A minibinder for a DUF6950 domain-containing protein from Aeromonas

The surface that the binder covered on this target, a DUF6950 domain-containing protein from Aeromonas, ran from a helix bearing two arginines across strands and loops rich in histidine. Hydrophobic side chains lay among the polar ones.

Target sequence: MDEGLSMIVETIEKYIHKPYVQGKDDCTLLVLDYLELYDYRKLAEGRYKTIRGAMRVLPTLSHYKTMDELLRDFCDVVEDGSIYDGDIVFHKIHAYLYWQGNLFGVHHDHFKLTRVNLPLTNDYKVYRKR

Starting binder, 94 residues: NEEEAAEQEEEDEEKIEDYEGLAKQYAANIIDTIEVIGELIKKAKKASGEEKLKLLLQILKELYMLVVTIIEAFKLGIETAEFLEERARRRARQ

Co-folded model of the target and the binder:
Amino acid sequence: MDEGLSMIVETIEKYIHKPYVQGKDDCTLLVLDYLELYDYRKLAEGRYKTIRGAMRVLPTLSHYKTMDELLRDFCDVVEDGSIYDGDIVFHKIHAYLYWQGNLFGVHHDHFKLTRVNLPLTNDYKVYRKR
Amino acid sequence: NEEEAAEQEEEDEEKIEDYEGLAKQYAANIIDTIEVIGELIKKAKKASGEEKLKLLLQILKELYMLVVTIIEAFKLGIETAEFLEERARRRARQ
């Protein structure tokens, strides 16, 4: 089994159908778990009440100044319009994981797979784990 | 046919829930940013010299982010209204 493919499935299984609880089970912690940044996850959880709050706290717990800087250390920014399983996708205020035609993440009040139309429009930001 | 209409209605309802969830998130983030700005202002009033300047610059950054977040929330509201109008037109044609 491809180790990268195993990580995306394992992460989805961990979160699927869980209630969305900011600071406990949320889109920022989803991304950190997927990137296997467990030390950052442990330091961040419980320290913010909103998604913007997570963006303020997370860089101060690391040597990174922004979430983009952190992501670029582990991912490539995708600008060619392609999308692969395991890509990290930011759209509106949330972050998601792409899986087989779906965005996995928070839908209203819990984690689920939600179909997305391809190609993604320019209001999506995509990072690809190295 | 009737199965296609039922599938479309279920998809519409999920989208409406998604819009509601997003709206709640934007509202929470706007309120949180306002609270952060208030705390920074209190600290800046007590600070002097370079520390005061750093806090004032941080306040400006947060004000910028507040404006950005409000604009995004407004765009979401427009998108939601357009979706609901389109859904109403589809239902009227059935």

The binder's first helix stretched from target Arg115 and Lys112, past Tyr20 and His94, to Arg56. Its second helix set glutamates against target Arg56, Arg52 and Lys92. All structures and binding outcomes described here were computed, not measured. Each round mutated the incumbent, the best design so far, which was replaced only when a variant surpassed it.

Following D18Y/G21T/N29D/M65Y in round one, the binder was predicted to bind much more weakly. Binder Asn29 had hydrogen-bonded to the backbone of target Ile51 and Arg52, while Asp18 had rested on target His107 and Met65 on target Arg52. The variant could not be placed reliably, so the damaging mutation remained unidentified.

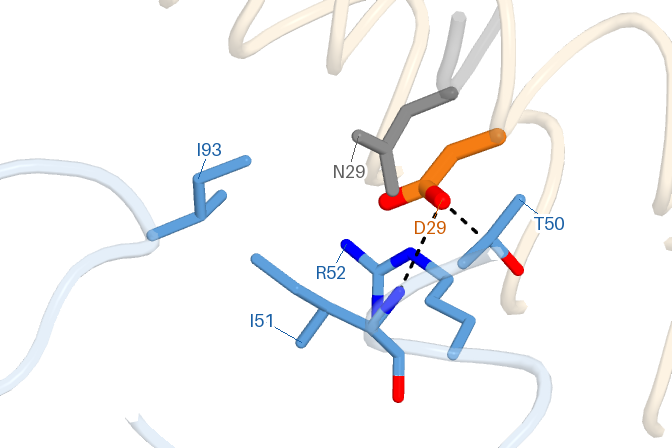
N29D is shown with the old side chain gray, the new one orange, and target Thr50, Ile51, Arg52 and Ile93 blue. Dashes in these pictures mark polar contacts in a single prediction; some don't hold up in repeat predictions, and the text doesn't count them.

Predicted affinity following E20Q/E72M/L76F/E79R turned out far lower in round two, with no dependable pose. Binder Glu72 and Glu79 had formed salt bridges with target Arg52 and Lys92, and Leu76 had leaned on that lysine. Removing both acids and adding an arginine probably spoiled the charge match.

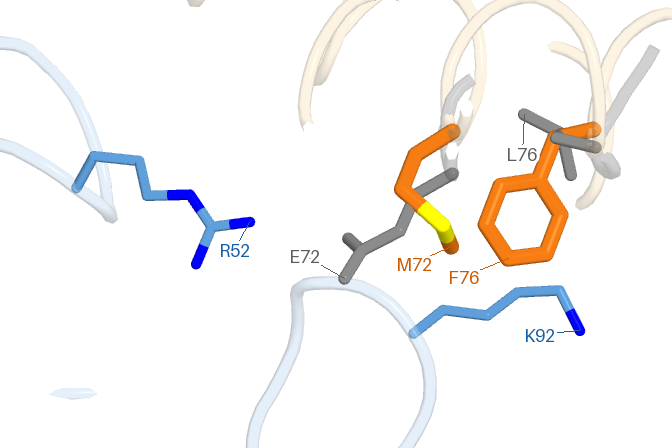
L76F and E72M are overlaid on the earlier pose beside target Arg52 and Lys92.

The verdict on E11R/D18K in round three was much poorer predicted binding. Binder Glu11 had paired with target Arg115, so an arginine there may have been repelled. Lys18 also put a positive charge where aspartate had met target His107. No convincing complex emerged.

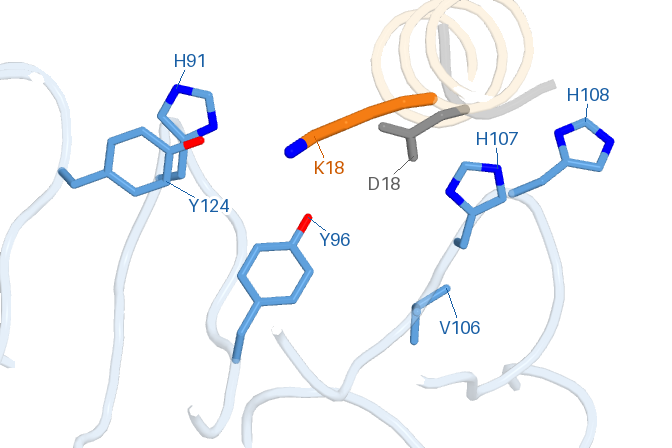
D18K is shown with target residues including His91, His107 and His108.

After E20P/L76V in round four, the binder was expected to bind far more weakly, and its placement was uncertain. Binder Glu20 had only grazed target His108, but proline lacks the amide hydrogen that holds a helix together and may have distorted it. Valine also offered less reach toward target Lys92.

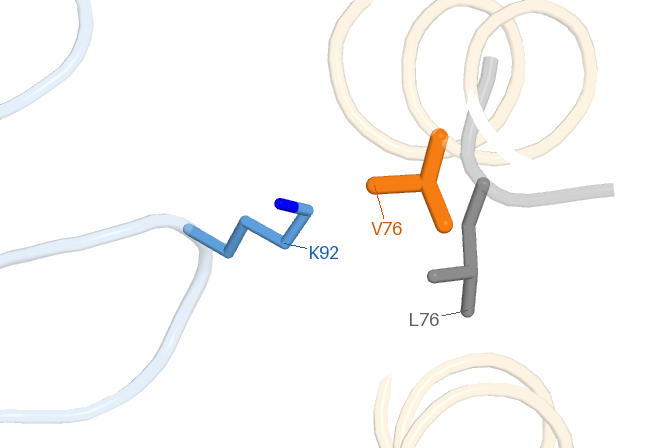
L76V is shown beside target Lys92.

In round five, computed affinity following G21L/N29D came out higher, and this variant became the incumbent. Where binder Gly21 had merely brushed target His108, leucine packed against Tyr20, His94 and His108, plausibly filling a gap among their rings. Binder Asp29 kept the hydrogen bonds to the target backbone but no longer lay against Thr50 or Ile93. Backbone hydrogen bonds linking binder Glu14 and Glu17 to target His107 and His108 were lost. The leucine seemed the likelier source of the gain, although neither mutation was tested alone.

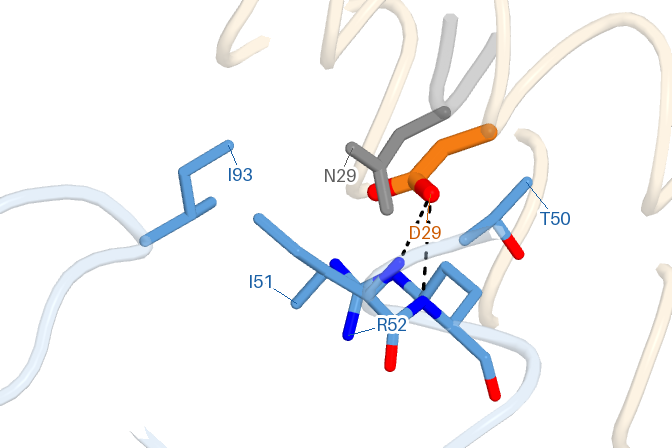
N29D is shown among target Thr50, Ile51, Arg52 and Ile93.

The net result of E14Q/A28Q/D29L/E79K in round six was much poorer modelled binding, with a shifted pose. Binder Leu29 touched target Ile51, Arg52 and Met55, but its hydrocarbon side chain could not hydrogen-bond to the backbone. The salt bridge to target Lys92 disappeared, binder Leu21 left target Tyr20, and binder Asp32 left target Thr50.

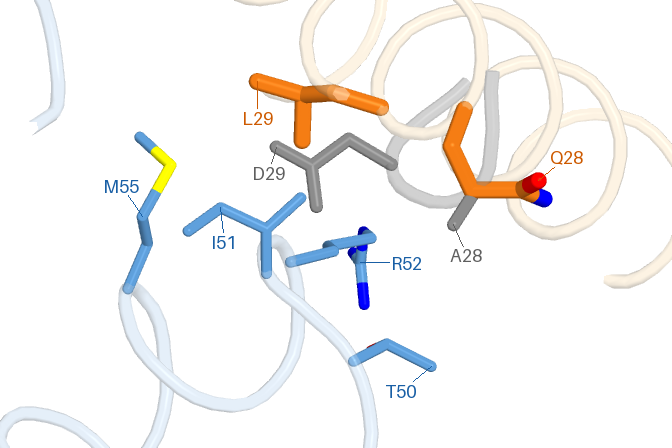
D29L and A28Q are shown with target Thr50, Ile51, Arg52 and Met55.

Following L21Y/M65E in round seven, the binder was predicted to hold the target far more weakly, and it found no settled position. Tyrosine may have been too bulky for the space Leu21 occupied. Glutamate might have suited target Arg52 in charge, but it replaced a methionine that had packed there.

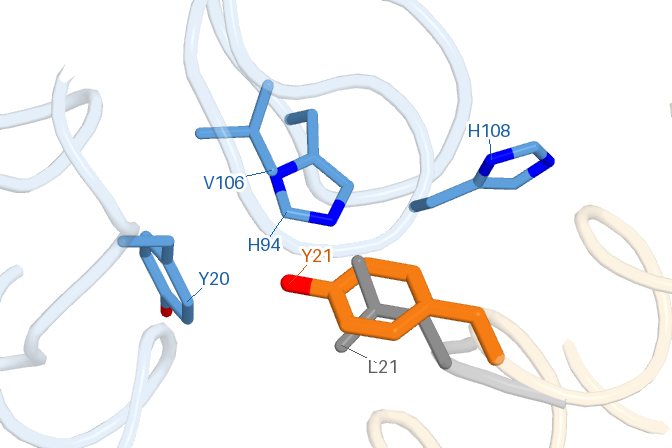
L21Y is shown with target Tyr20, His94, Val106 and His108.

Expected affinity following D18E/L21G/L22M/K75Q proved much lower in round eight. Glycine removed the side chain nestled among the target's rings, and methionine replaced a leucine lying against target Lys92, Ile93 and His94. Lost hydrophobic packing was a reasonable explanation, though no trustworthy pose confirmed it.

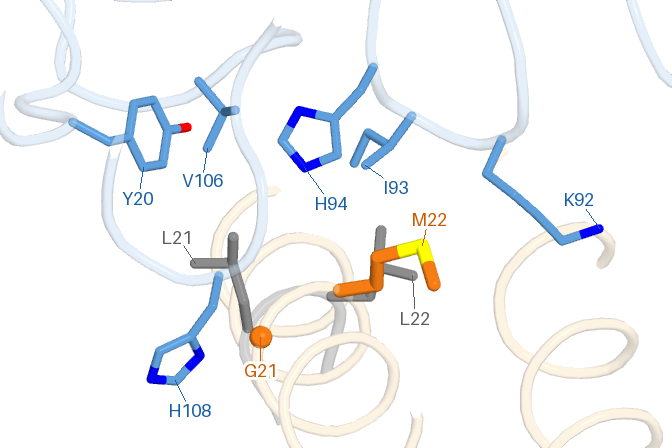
L22M and L21G are shown with target residues including Tyr20, Lys92, Ile93 and His94.

The verdict on E14D/K61Y in round nine was improved predicted binding, and both mutations passed into the incumbent. Binder Asp14 gave up the salt bridge to target Lys112, while Tyr61, replacing a lysine with no lasting contact, only skimmed target Arg52. These contacts did not explain the gain.

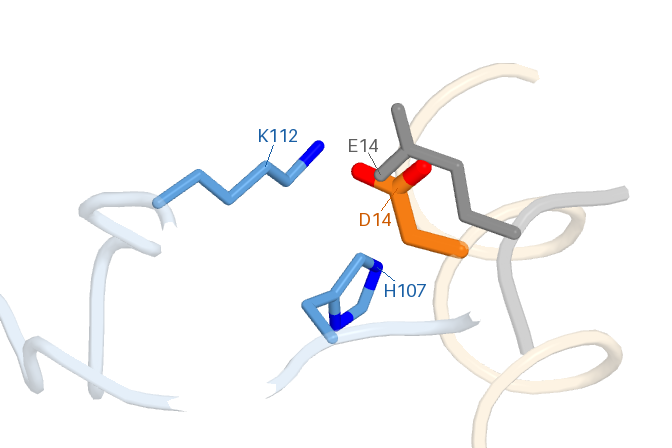
E14D is shown beside target His107 and Lys112.

After E62K/E79K in round ten, the binder was computed to bind much more weakly and could not be positioned with confidence. The two glutamates had formed salt bridges with target Arg56 and Lys92, so lysines presumably turned attraction into repulsion at both places.

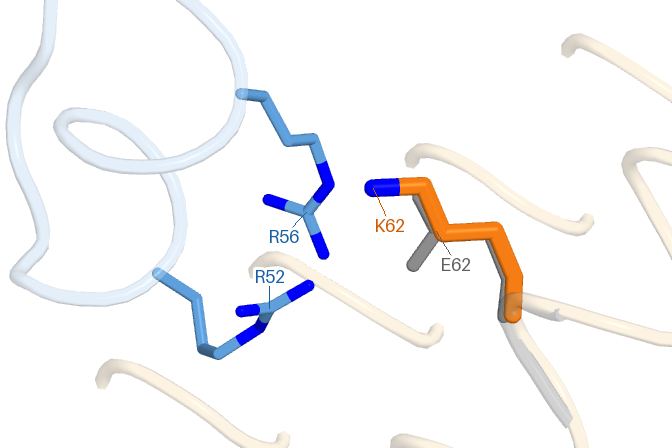
E62K is overlaid on the earlier pose beside target Arg52 and Arg56.

In round eleven, predicted affinity following D14S/A28T/D32Y/V36D turned out far lower, with no reliable arrangement. Binder Asp32 had hydrogen-bonded to target Thr50 and paired with target Arg56, against which binder Val36 had rested. Tyrosine could not supply that charge, and aspartate was probably a poor substitute for valine's nonpolar surface.

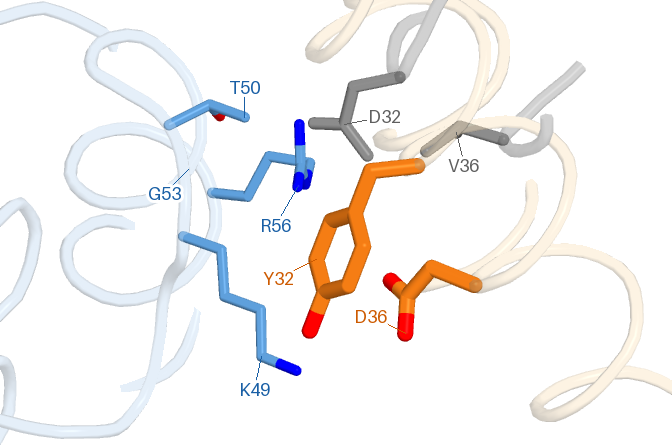
D32Y and V36D are shown with target Lys49, Thr50, Gly53 and Arg56.

The net result of L21Y/E62L in round twelve was much poorer expected binding. Leucine could not sustain binder Glu62's salt bridge to target Arg56, and tyrosine may again have crowded the target's rings. Without a credible pose, the two effects could not be separated.

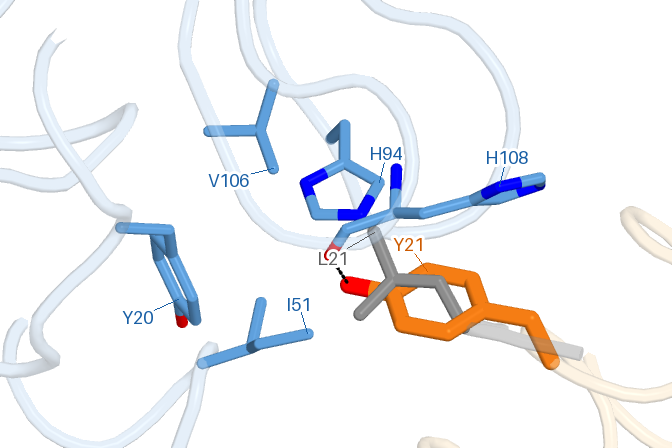
L21Y is shown among target Tyr20, Ile51, His94, Val106 and His108.

Following E17G/Y26I in round thirteen, the binder was predicted to bind about as strongly as before, and the incumbent stayed. Binder Glu17 had packed against target His108, and Tyr26 against target Ile93. Both contacts dwindled to a light touch, suggesting that neither was essential.

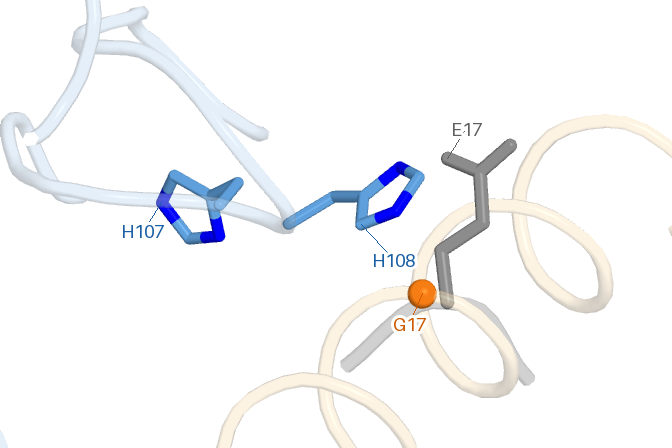
E17G is shown beside target His107 and His108.

Modelled affinity following Q25M/D29F came out far lower in round fourteen, leaving the pose in doubt. Binder Gln25 had hydrogen-bonded to target Tyr20 and His94, and Asp29 to the backbone of target Ile51 and Arg52. The nonpolar replacements probably left those groups without partners.

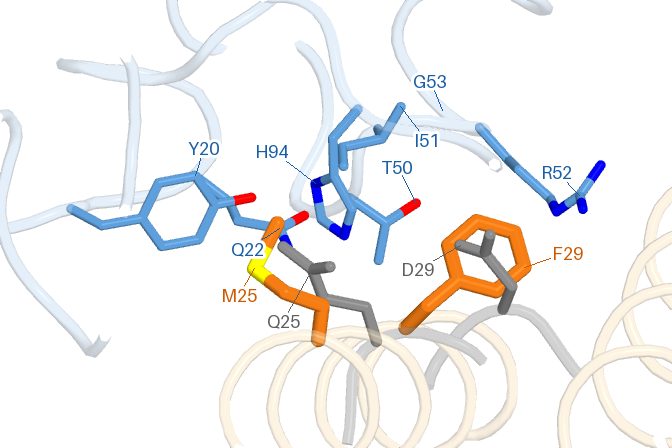
Q25M and D29F are shown with target residues including Tyr20, Ile51, Arg52 and His94.

The verdict on L21R/E62D in round fifteen was much poorer computed binding, with no well-defined complex. Arginine brought a long, charged side chain to the site where leucine had packed. Aspartate preserved binder Glu62's charge but may have been too short to reach target Arg56.

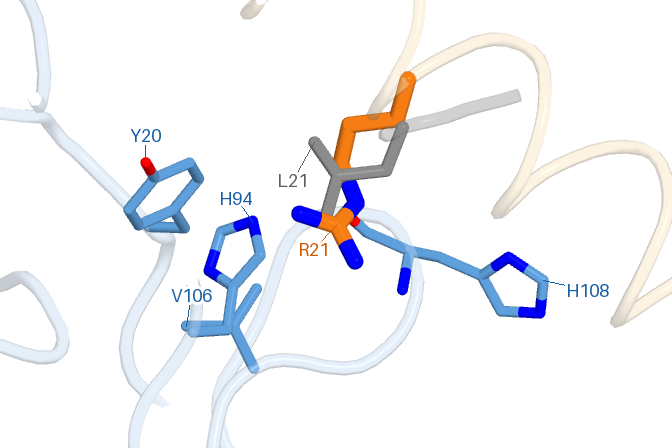
L21R is shown with target Tyr20, His94, Val106 and His108.

After D14E/K24R/Q25N/D29N in round sixteen, the binder was predicted to bind more strongly, and it became the incumbent. The shorter Asn25 kept the hydrogen bonds to target Tyr20 and His94 while shedding some packing, and Asn29 preserved aspartate's backbone bonds. Binder Glu14 now lay against target Thr114, whereas Arg24, like the lysine before it, made no lasting contact. Binder Leu22 lost touch with target Ile93, and binder Glu79 came near the like-charged target Asp123. No single contact clearly accounted for the gain.

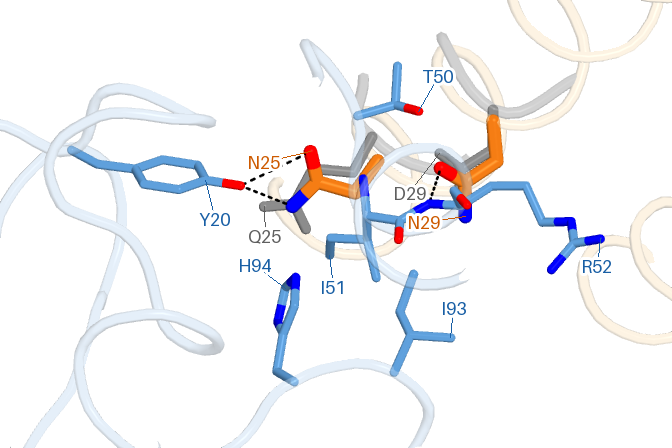
Q25N and D29N are shown with target residues including Tyr20, Ile51, Arg52 and His94.

This last variant was the best overall and was predicted to bind far better than the starting design. With positions 14 and 29 restored, its net mutations were G21L/K24R/Q25N/K61Y.

Final binder: NEEEAAEQEEEDEEKIEDYELLARNYAANIIDTIEVIGELIKKAKKASGEEKLKLLLQILYELYMLVVTIIEAFKLGIETAEFLEERARRRARQ

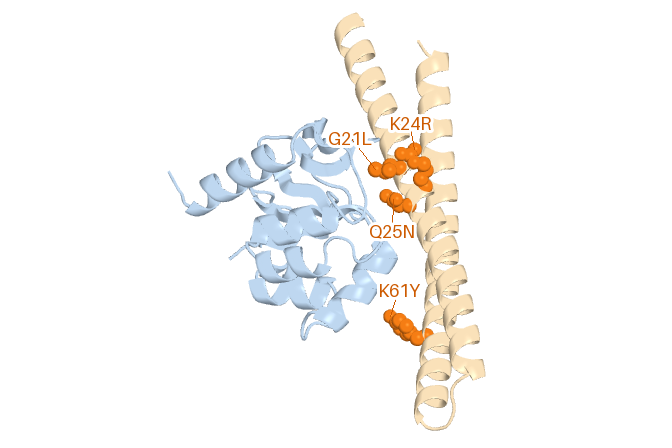
The final complex is shown with the target pale blue, the binder pale orange, and side chains that differ from the start as orange spheres.

Because mutations always came in groups, the preferences of single positions remained inferences. The predictions favored leucines at binder positions 21 and 22, the first against target Tyr20, His94 and Val106 and the second against target Lys92 and His94. They favored an amide at position 25, asparagine in the best design, to hydrogen-bond with target Tyr20 and His94, and asparagine or aspartate at 29 to meet the backbone of target Ile51 and Arg52. Around this center, they favored keeping binder Asp32, Val36 and Glu62 against target Arg56, Met65 against target Arg52, and Leu76 and Glu79 against target Lys92. The changes to avoid were tyrosine or arginine at binder position 21, nonpolar residues at 25 or 29, proline within the first helix, and loss or reversal of the negative charges facing target Arg56 and Lys92.